We begin with a 65-residue minibinder, modelled against a DUF4253 domain-containing protein from Streptomyces.

Here is the target: MHVNSEACEKTPGAIRKALERRPDWLMGFTQDFMCAAGEFDQAAMDAAVDKWFPAACACATPGYVDEIEDIARRMNEGDTEGLVFWDSDGNAWDADNNPLPRRRSGS

And here is the starting design: PPPRGTFSVWVRIKPSGYSVELARLIAEELLPAILRRLGLPPSRRVRVEVRRLSDDEYEIIIIFR

Structure prediction before any mutation:
């Protein structure tokens, strides 16, 4: 699944519309953008658009946000594939307490 | 048994075109499930870091203190 950067126009209106499926993300964009607009701060308005555009593209990409929500649901049901835990000594474990190879520095 | 104190959780996902901001939003979506799985309160303070592993892979690291 890939985010399609062409799925959404880079405008405040298009971003707002795309984010409607995620009300929490829409609230974040609205707060950033309306705060900047209320201060007549064009640079902050542009920054809000830049900040939220990738999320808008994700919402407009068919199936992308659905996959993220599915991952969250699977984790709530006990499916923790892909989770790695590290202790303060650098030992790695999976969610079932099986030891894993130590994670390489910087990766 | 799961580690205590300072530890991190590594979740790999495969979208391309990622930004740090989008990856942070994804981590915030997953965080309640991770906290519940670890038996931690939903108010536990964490720091979220995102690393780009490749054009198509990001590592989301949630650091518990």
């Amino acid at each position: 699944m890939h985010v399609n950067s062409e799925a959404c126009e880079k405008t405040p209106g298009a971003i707002r519309k795309a984010l409607e499926r995620r009300p929490d993300w829409l609230m974040g964009f609205t707060q950033d953008f309306m705060c900047a607009a209320g201060e007549f701060d064009q640079a902050a308005m542009d920054a809000a658009v830049d900040k939220w555009f990738p999320a808008a593209c994700a919402c407009a990409t068919p199936g992308y946000v659905d996959e993220i929500e599915d991952i969250a649901r699977r984790m709530n049901e006990g499916d923790t594939e892909g989770l790695v835990f590290w202790d303060s000594d650098g030992n790695a474990w999976d969610a079932d307490n099986n030891p894993l190879p130590r994670r390489r520095s910087g990766s | 048994p799961p580690p205590r104190g300072t530890f991190s959780v590594w979740v790999r996902i495969k979208p391309s075109g990622y930004s740090v901001e989008l990856a942070r939003l994804i981590a915030e979506e997953l965080l309640p499930a991770i906290l519940r799985r670890l038996g931690l309160p939903p108010s536990r303070r964490v720091r979220v870091e995102v690393r780009r592993l490749s054009d198509d892979e990001y590592e989301i690291i949630i650091i518990f203190r």

Every structure and outcome we'll discuss is a prediction, untested by experiment.

The binder's first strand pairs with a target strand, its S8 making a backbone hydrogen bond to target W86. Its helix lays L22, L25, I26, L30 and I34 across a largely hydrophobic face of the target's helices, while its E29 forms a salt bridge with target R22. This design is our first running best.

## Step 1: L22F

L22F reduces predicted target engagement. Binder L22 nestles against target P54, A55 and A58, and with phenylalanine there, the binder cannot be placed reliably. The ring may be too bulky for such a close fit, and we keep leucine.

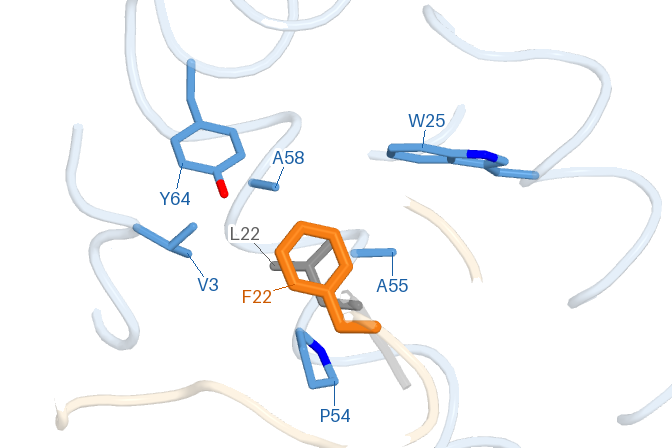
L22F is shown among target V3, W25, P54, A55, A58 and Y64, with the old side chain gray, the new one orange and target residues blue. Each close-up shows one of several predicted models, with close polar atoms joined by dashes; some don't hold up in repeat predictions, and the text doesn't count them.

## Step 2: T6I, L22F, E29H, R37K

This form of the binder is predicted to grip less tightly, again without a dependable pose. It repeats L22F and removes the charge that pairs with target R22. L22F could suffice to explain the loss, so we learn little about its companions.

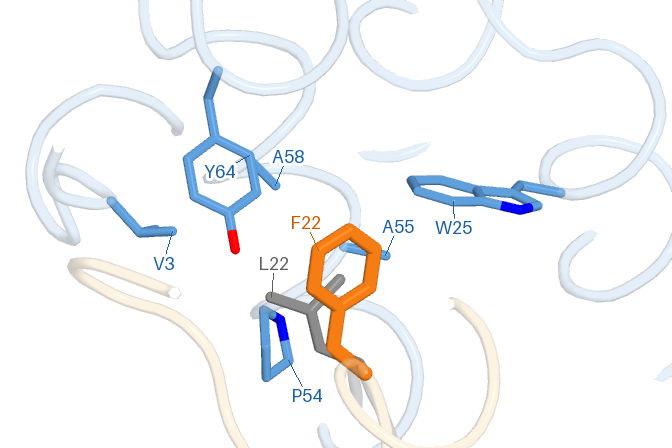
L22F is shown near target P54, A55 and A58, with the variant laid onto the earlier pose.

## Step 3: L53E

With L53E in place, predicted binding is about the same. Binder L53, on the second strand, only grazes target S107, and glutamate finds no lasting partner. The position seems peripheral, and the starting design stays.

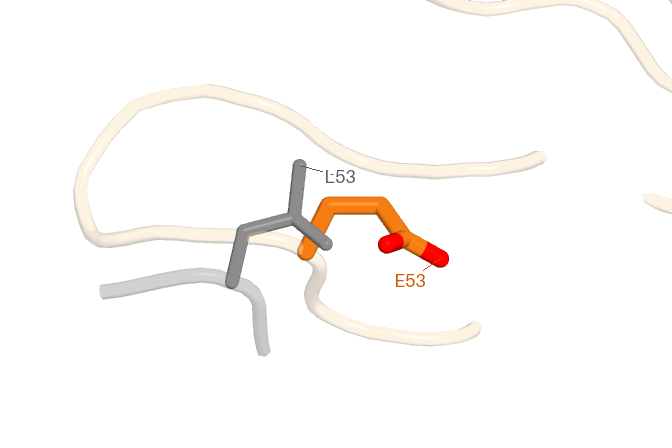
L53E is shown with the old binder laid onto the new pose and no target residue close enough to draw.

## Step 4: P2H, L25V, E29I, R37H

Together, these mutations lower predicted engagement, and no trustworthy pose emerges. Valine shortens the side chain that lay against target W25 and W52, while isoleucine cannot keep the salt bridge to target R22. Either could matter, as could the histidines, and none is kept.

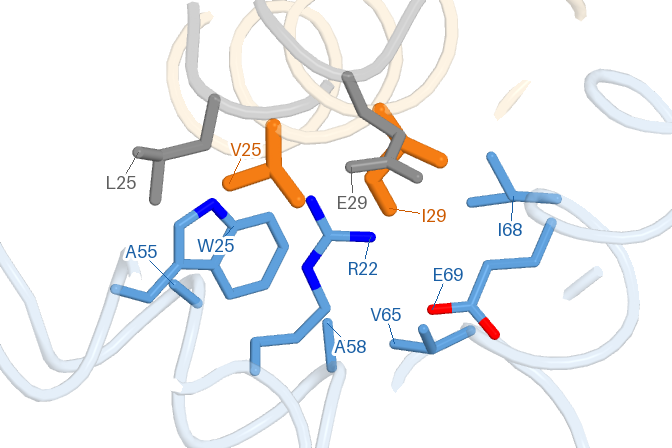
E29I and L25V are shown near target R22, W25, A55 and I68.

## Step 5: F7K, W10R, S16P, R37T

This form is predicted to grip far more tightly, and it becomes the running best. Binder K7 makes a backbone hydrogen bond with target W86, which F7 only brushed, and rests against target D87 and S88. Binder R10 keeps tryptophan's contact with target W86 and adds a backbone bond to target V84.

Binder P16 trades serine's backbone bond to target V3 for packing against target H2, V3 and Y64. Binder T37 bonds to the backbone of target M75, whereas arginine reached target A95. The binder's P2 and T6 also settle onto target F85. Fuller strand pairing is a plausible explanation, but we can't credit any single mutation.

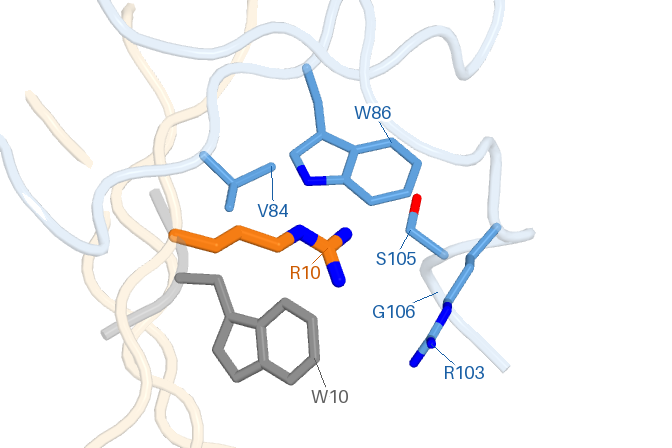
W10R is shown beside target V84, W86 and R103.

## Step 6: T6I, S8V, P16Y, R36H

With these in place, predicted binding is weaker than for the running best. Binder I6 leaves target F85, V8 loses the backbone bond to target W86, and Y16 merely skims target V3. Binder H36 gains a hydrogen bond to the backbone of target N76, apparently too little compensation.

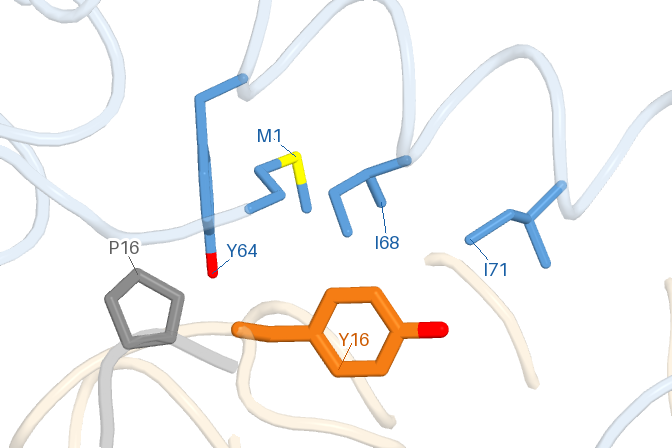
P16Y is shown near target M1, Y64, I68 and I71, with the old binder laid onto the new pose.

## Step 7: L25F

L25F sharply reduces predicted engagement. Binder L25 touches target W25 and W52, whereas phenylalanine keeps W52 but exchanges W25 for A55. Nearby, binder S19 loses target P54, and binder L22 trades target A55 for Y64. The larger side chain, although still hydrophobic, seems to disturb how the helix sits.

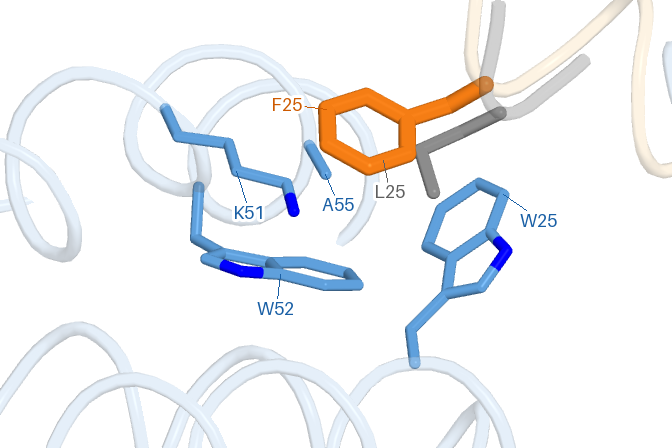
L25F is shown among target W25, K51, W52 and A55.

## Step 8: S8F

The S8F form is predicted to hold less tightly. Binder F8 retains the backbone bond to target W86 and adds packing against it, but binder P2 loses target F85. So a new local contact may come at a cost elsewhere.

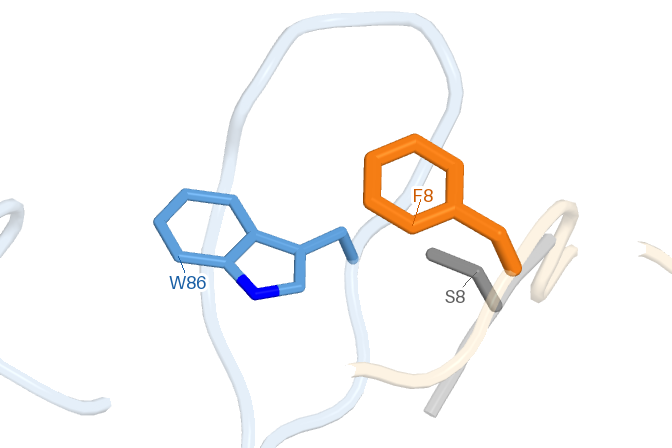
S8F is shown beside target W86.

## Step 9: P3K, V9K, P15I, T37W

With this set, predicted binding is far weaker. The lysines give up the packing that binder P3 and V9 made around target F85, a hydrophobic patch probably ill suited to charge. Binder W37 reaches target F85, D94 and A95, but the pose shifts and binder K7 loses its backbone bond to target W86. We can't separate these effects.

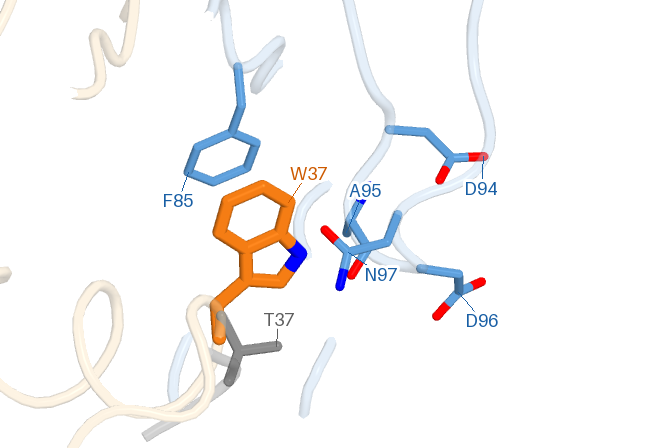
T37W is shown near target F85, D94 and A95, with the old binder laid onto the new pose.

## Step 10: K14F

K14F lowers predicted engagement. Binder K14 has no stable partner on the target, and phenylalanine only brushes target E67 and I71. Meanwhile, binder V9 loses target L83, which suggests an indirect cost.

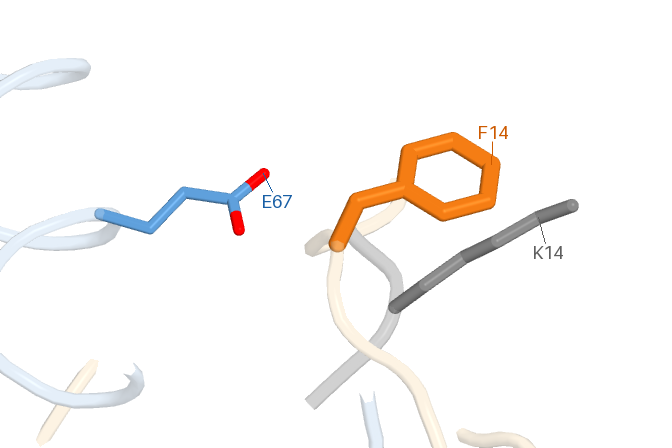
K14F is shown beside target E67.

## Step 11: L22M, E29R, I34T, T37K

This form is predicted to grip far less tightly, and its placement is uncertain. E29R puts a positive charge where the binder faced target R22, and I34T makes the contact with target M75 smaller and more polar. Both look unfavorable, though the other mutations may contribute.

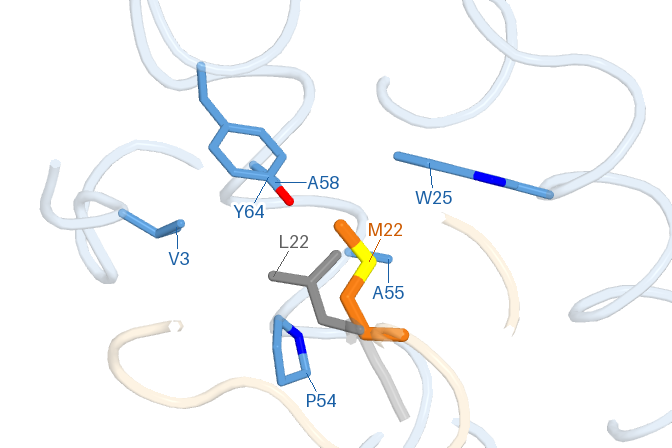
L22M is shown among target W25, P54, A55 and A58.

## Step 12: V11Y

With V11Y in place, predicted binding is far stronger, giving us a new running best. Binder V11 touched target L83, and tyrosine keeps that contact while reaching target I71, M75 and G82. Binder I34 also gains contact with target L83.

Here a single mutation earns the credit. The long aromatic side chain probably fills space between the target's helix and the loop leading into its strand, beyond the reach of valine.

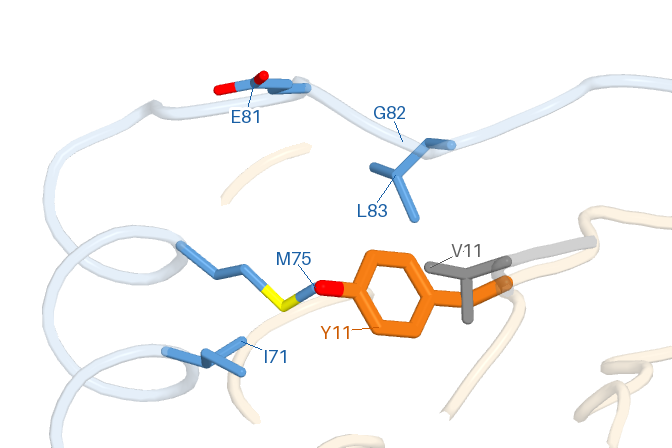
V11Y is shown among target I71, M75, E81, G82 and L83.

## Step 13: S8D, Y11S, P15I, L22I

These mutations greatly reduce predicted engagement, leaving no reliable pose. Serine removes the ring we just gained, and isoleucine changes the branching where binder L22 met target P54, A55 and A58. Losing tyrosine is a likely contributor, but it isn't isolated here.

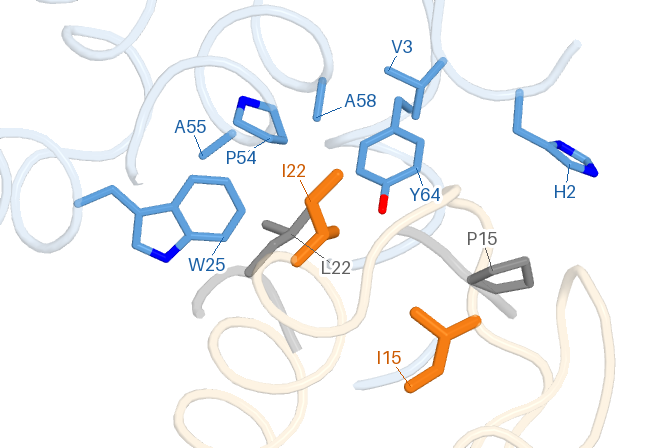
L22I and P15I are shown near target H2, V3, P54, A55 and Y64.

## Step 14: E29D

The E29D form is predicted to hold less tightly. Aspartate keeps the salt bridge to target R22 and stays near the like-charged target D24. However, binder Y11 loses target M75 and G82, and binder P15 loses target H2. Perhaps keeping the bridge with a shorter side chain strains the fit.

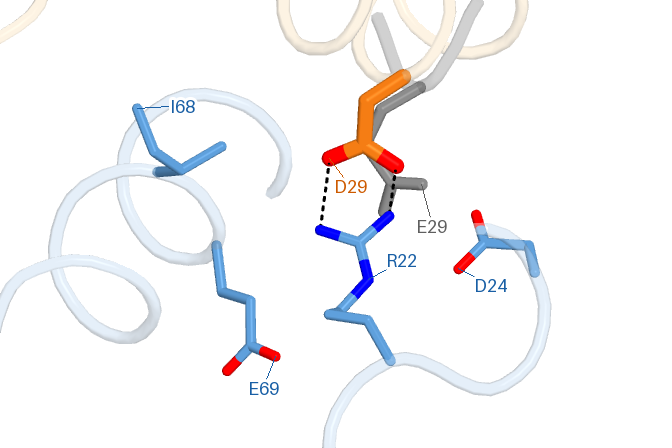
E29D is shown near target R22, D24, I68 and E69.

## Step 15: Y18A

With Y18A in place, predicted binding is weaker. Neither side chain makes steady contact with the target, so direct contacts don't explain this. Binder Y11 again loses target M75 and G82, and binder P15 loses target H2, so Y18 may help support the binder's own shape.

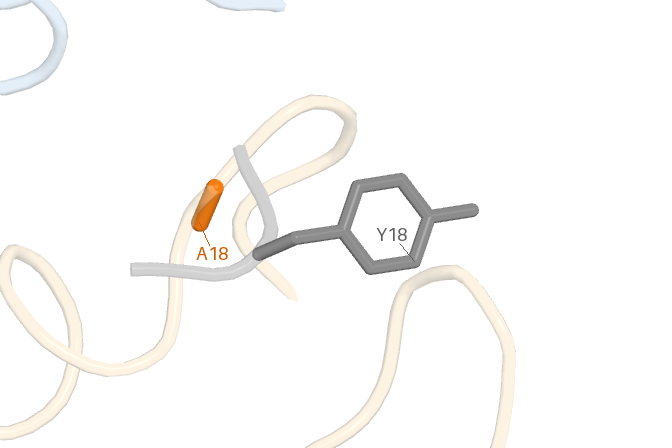
Y18A is shown with no target residue close enough to draw.

## Step 16: R10I, P16V, R36S, E57W

Predicted engagement falls steeply with this combination. Binder I10 preserves the backbone bond to target V84 and the packing against target W86, adding target R103. Binder S36 only grazes target N76, where arginine rested, and binder P15 loses target H2. The binder's V16 and W57 make little or no contact. These modest changes don't readily explain so large a loss.

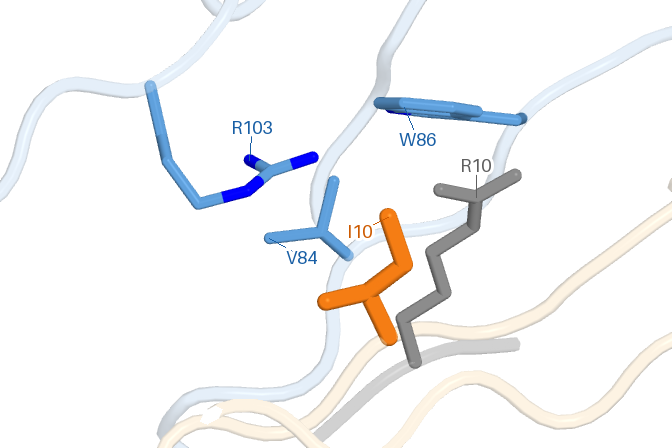
R10I is shown beside target V84, W86 and R103.

## What this target wants

The best design overall comes from step 12. It carries F7K, W10R, V11Y, S16P and R37T, and is predicted to bind far better than the start, with a confidently modelled interface.

Here is its sequence: PPPRGTKSVRYRIKPPGYSVELARLIAEELLPAILRTLGLPPSRRVRVEVRRLSDDEYEIIIIFR

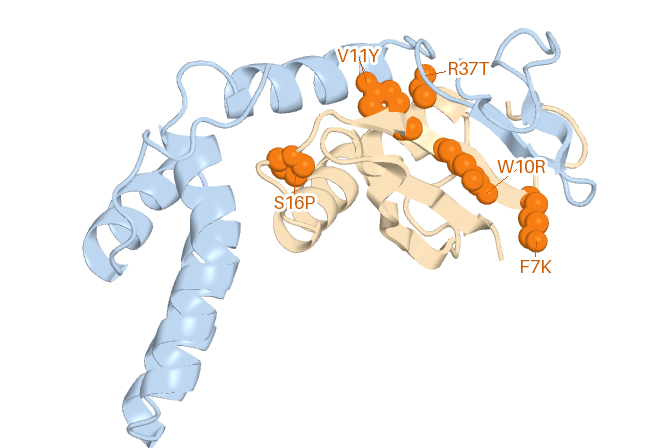
The whole final complex is shown with the target pale blue, the binder pale orange and the side chains that differ from the start as orange spheres.

The predictions favor a binder strand whose K7, S8 and R10 pair with the backbone of target V84 and W86. They favor uncharged packing around target F85, from binder P2, P3, T6 and V9. Most clearly, they favor tyrosine at binder position 11, reaching target I71, M75 and L83.

Along the binder's helix, they favor leucines at 22 and 25, and glutamate at 29 facing target R22. The best design also keeps hydrophobic I26, L30 and I34, with T37 bonding to the backbone of target M75, though none of these is tested alone.

They argue against phenylalanine at binder positions 8, 14, 22 and 25, against shortening E29, and against trimming Y18 to alanine, even though it makes no steady contact with the target.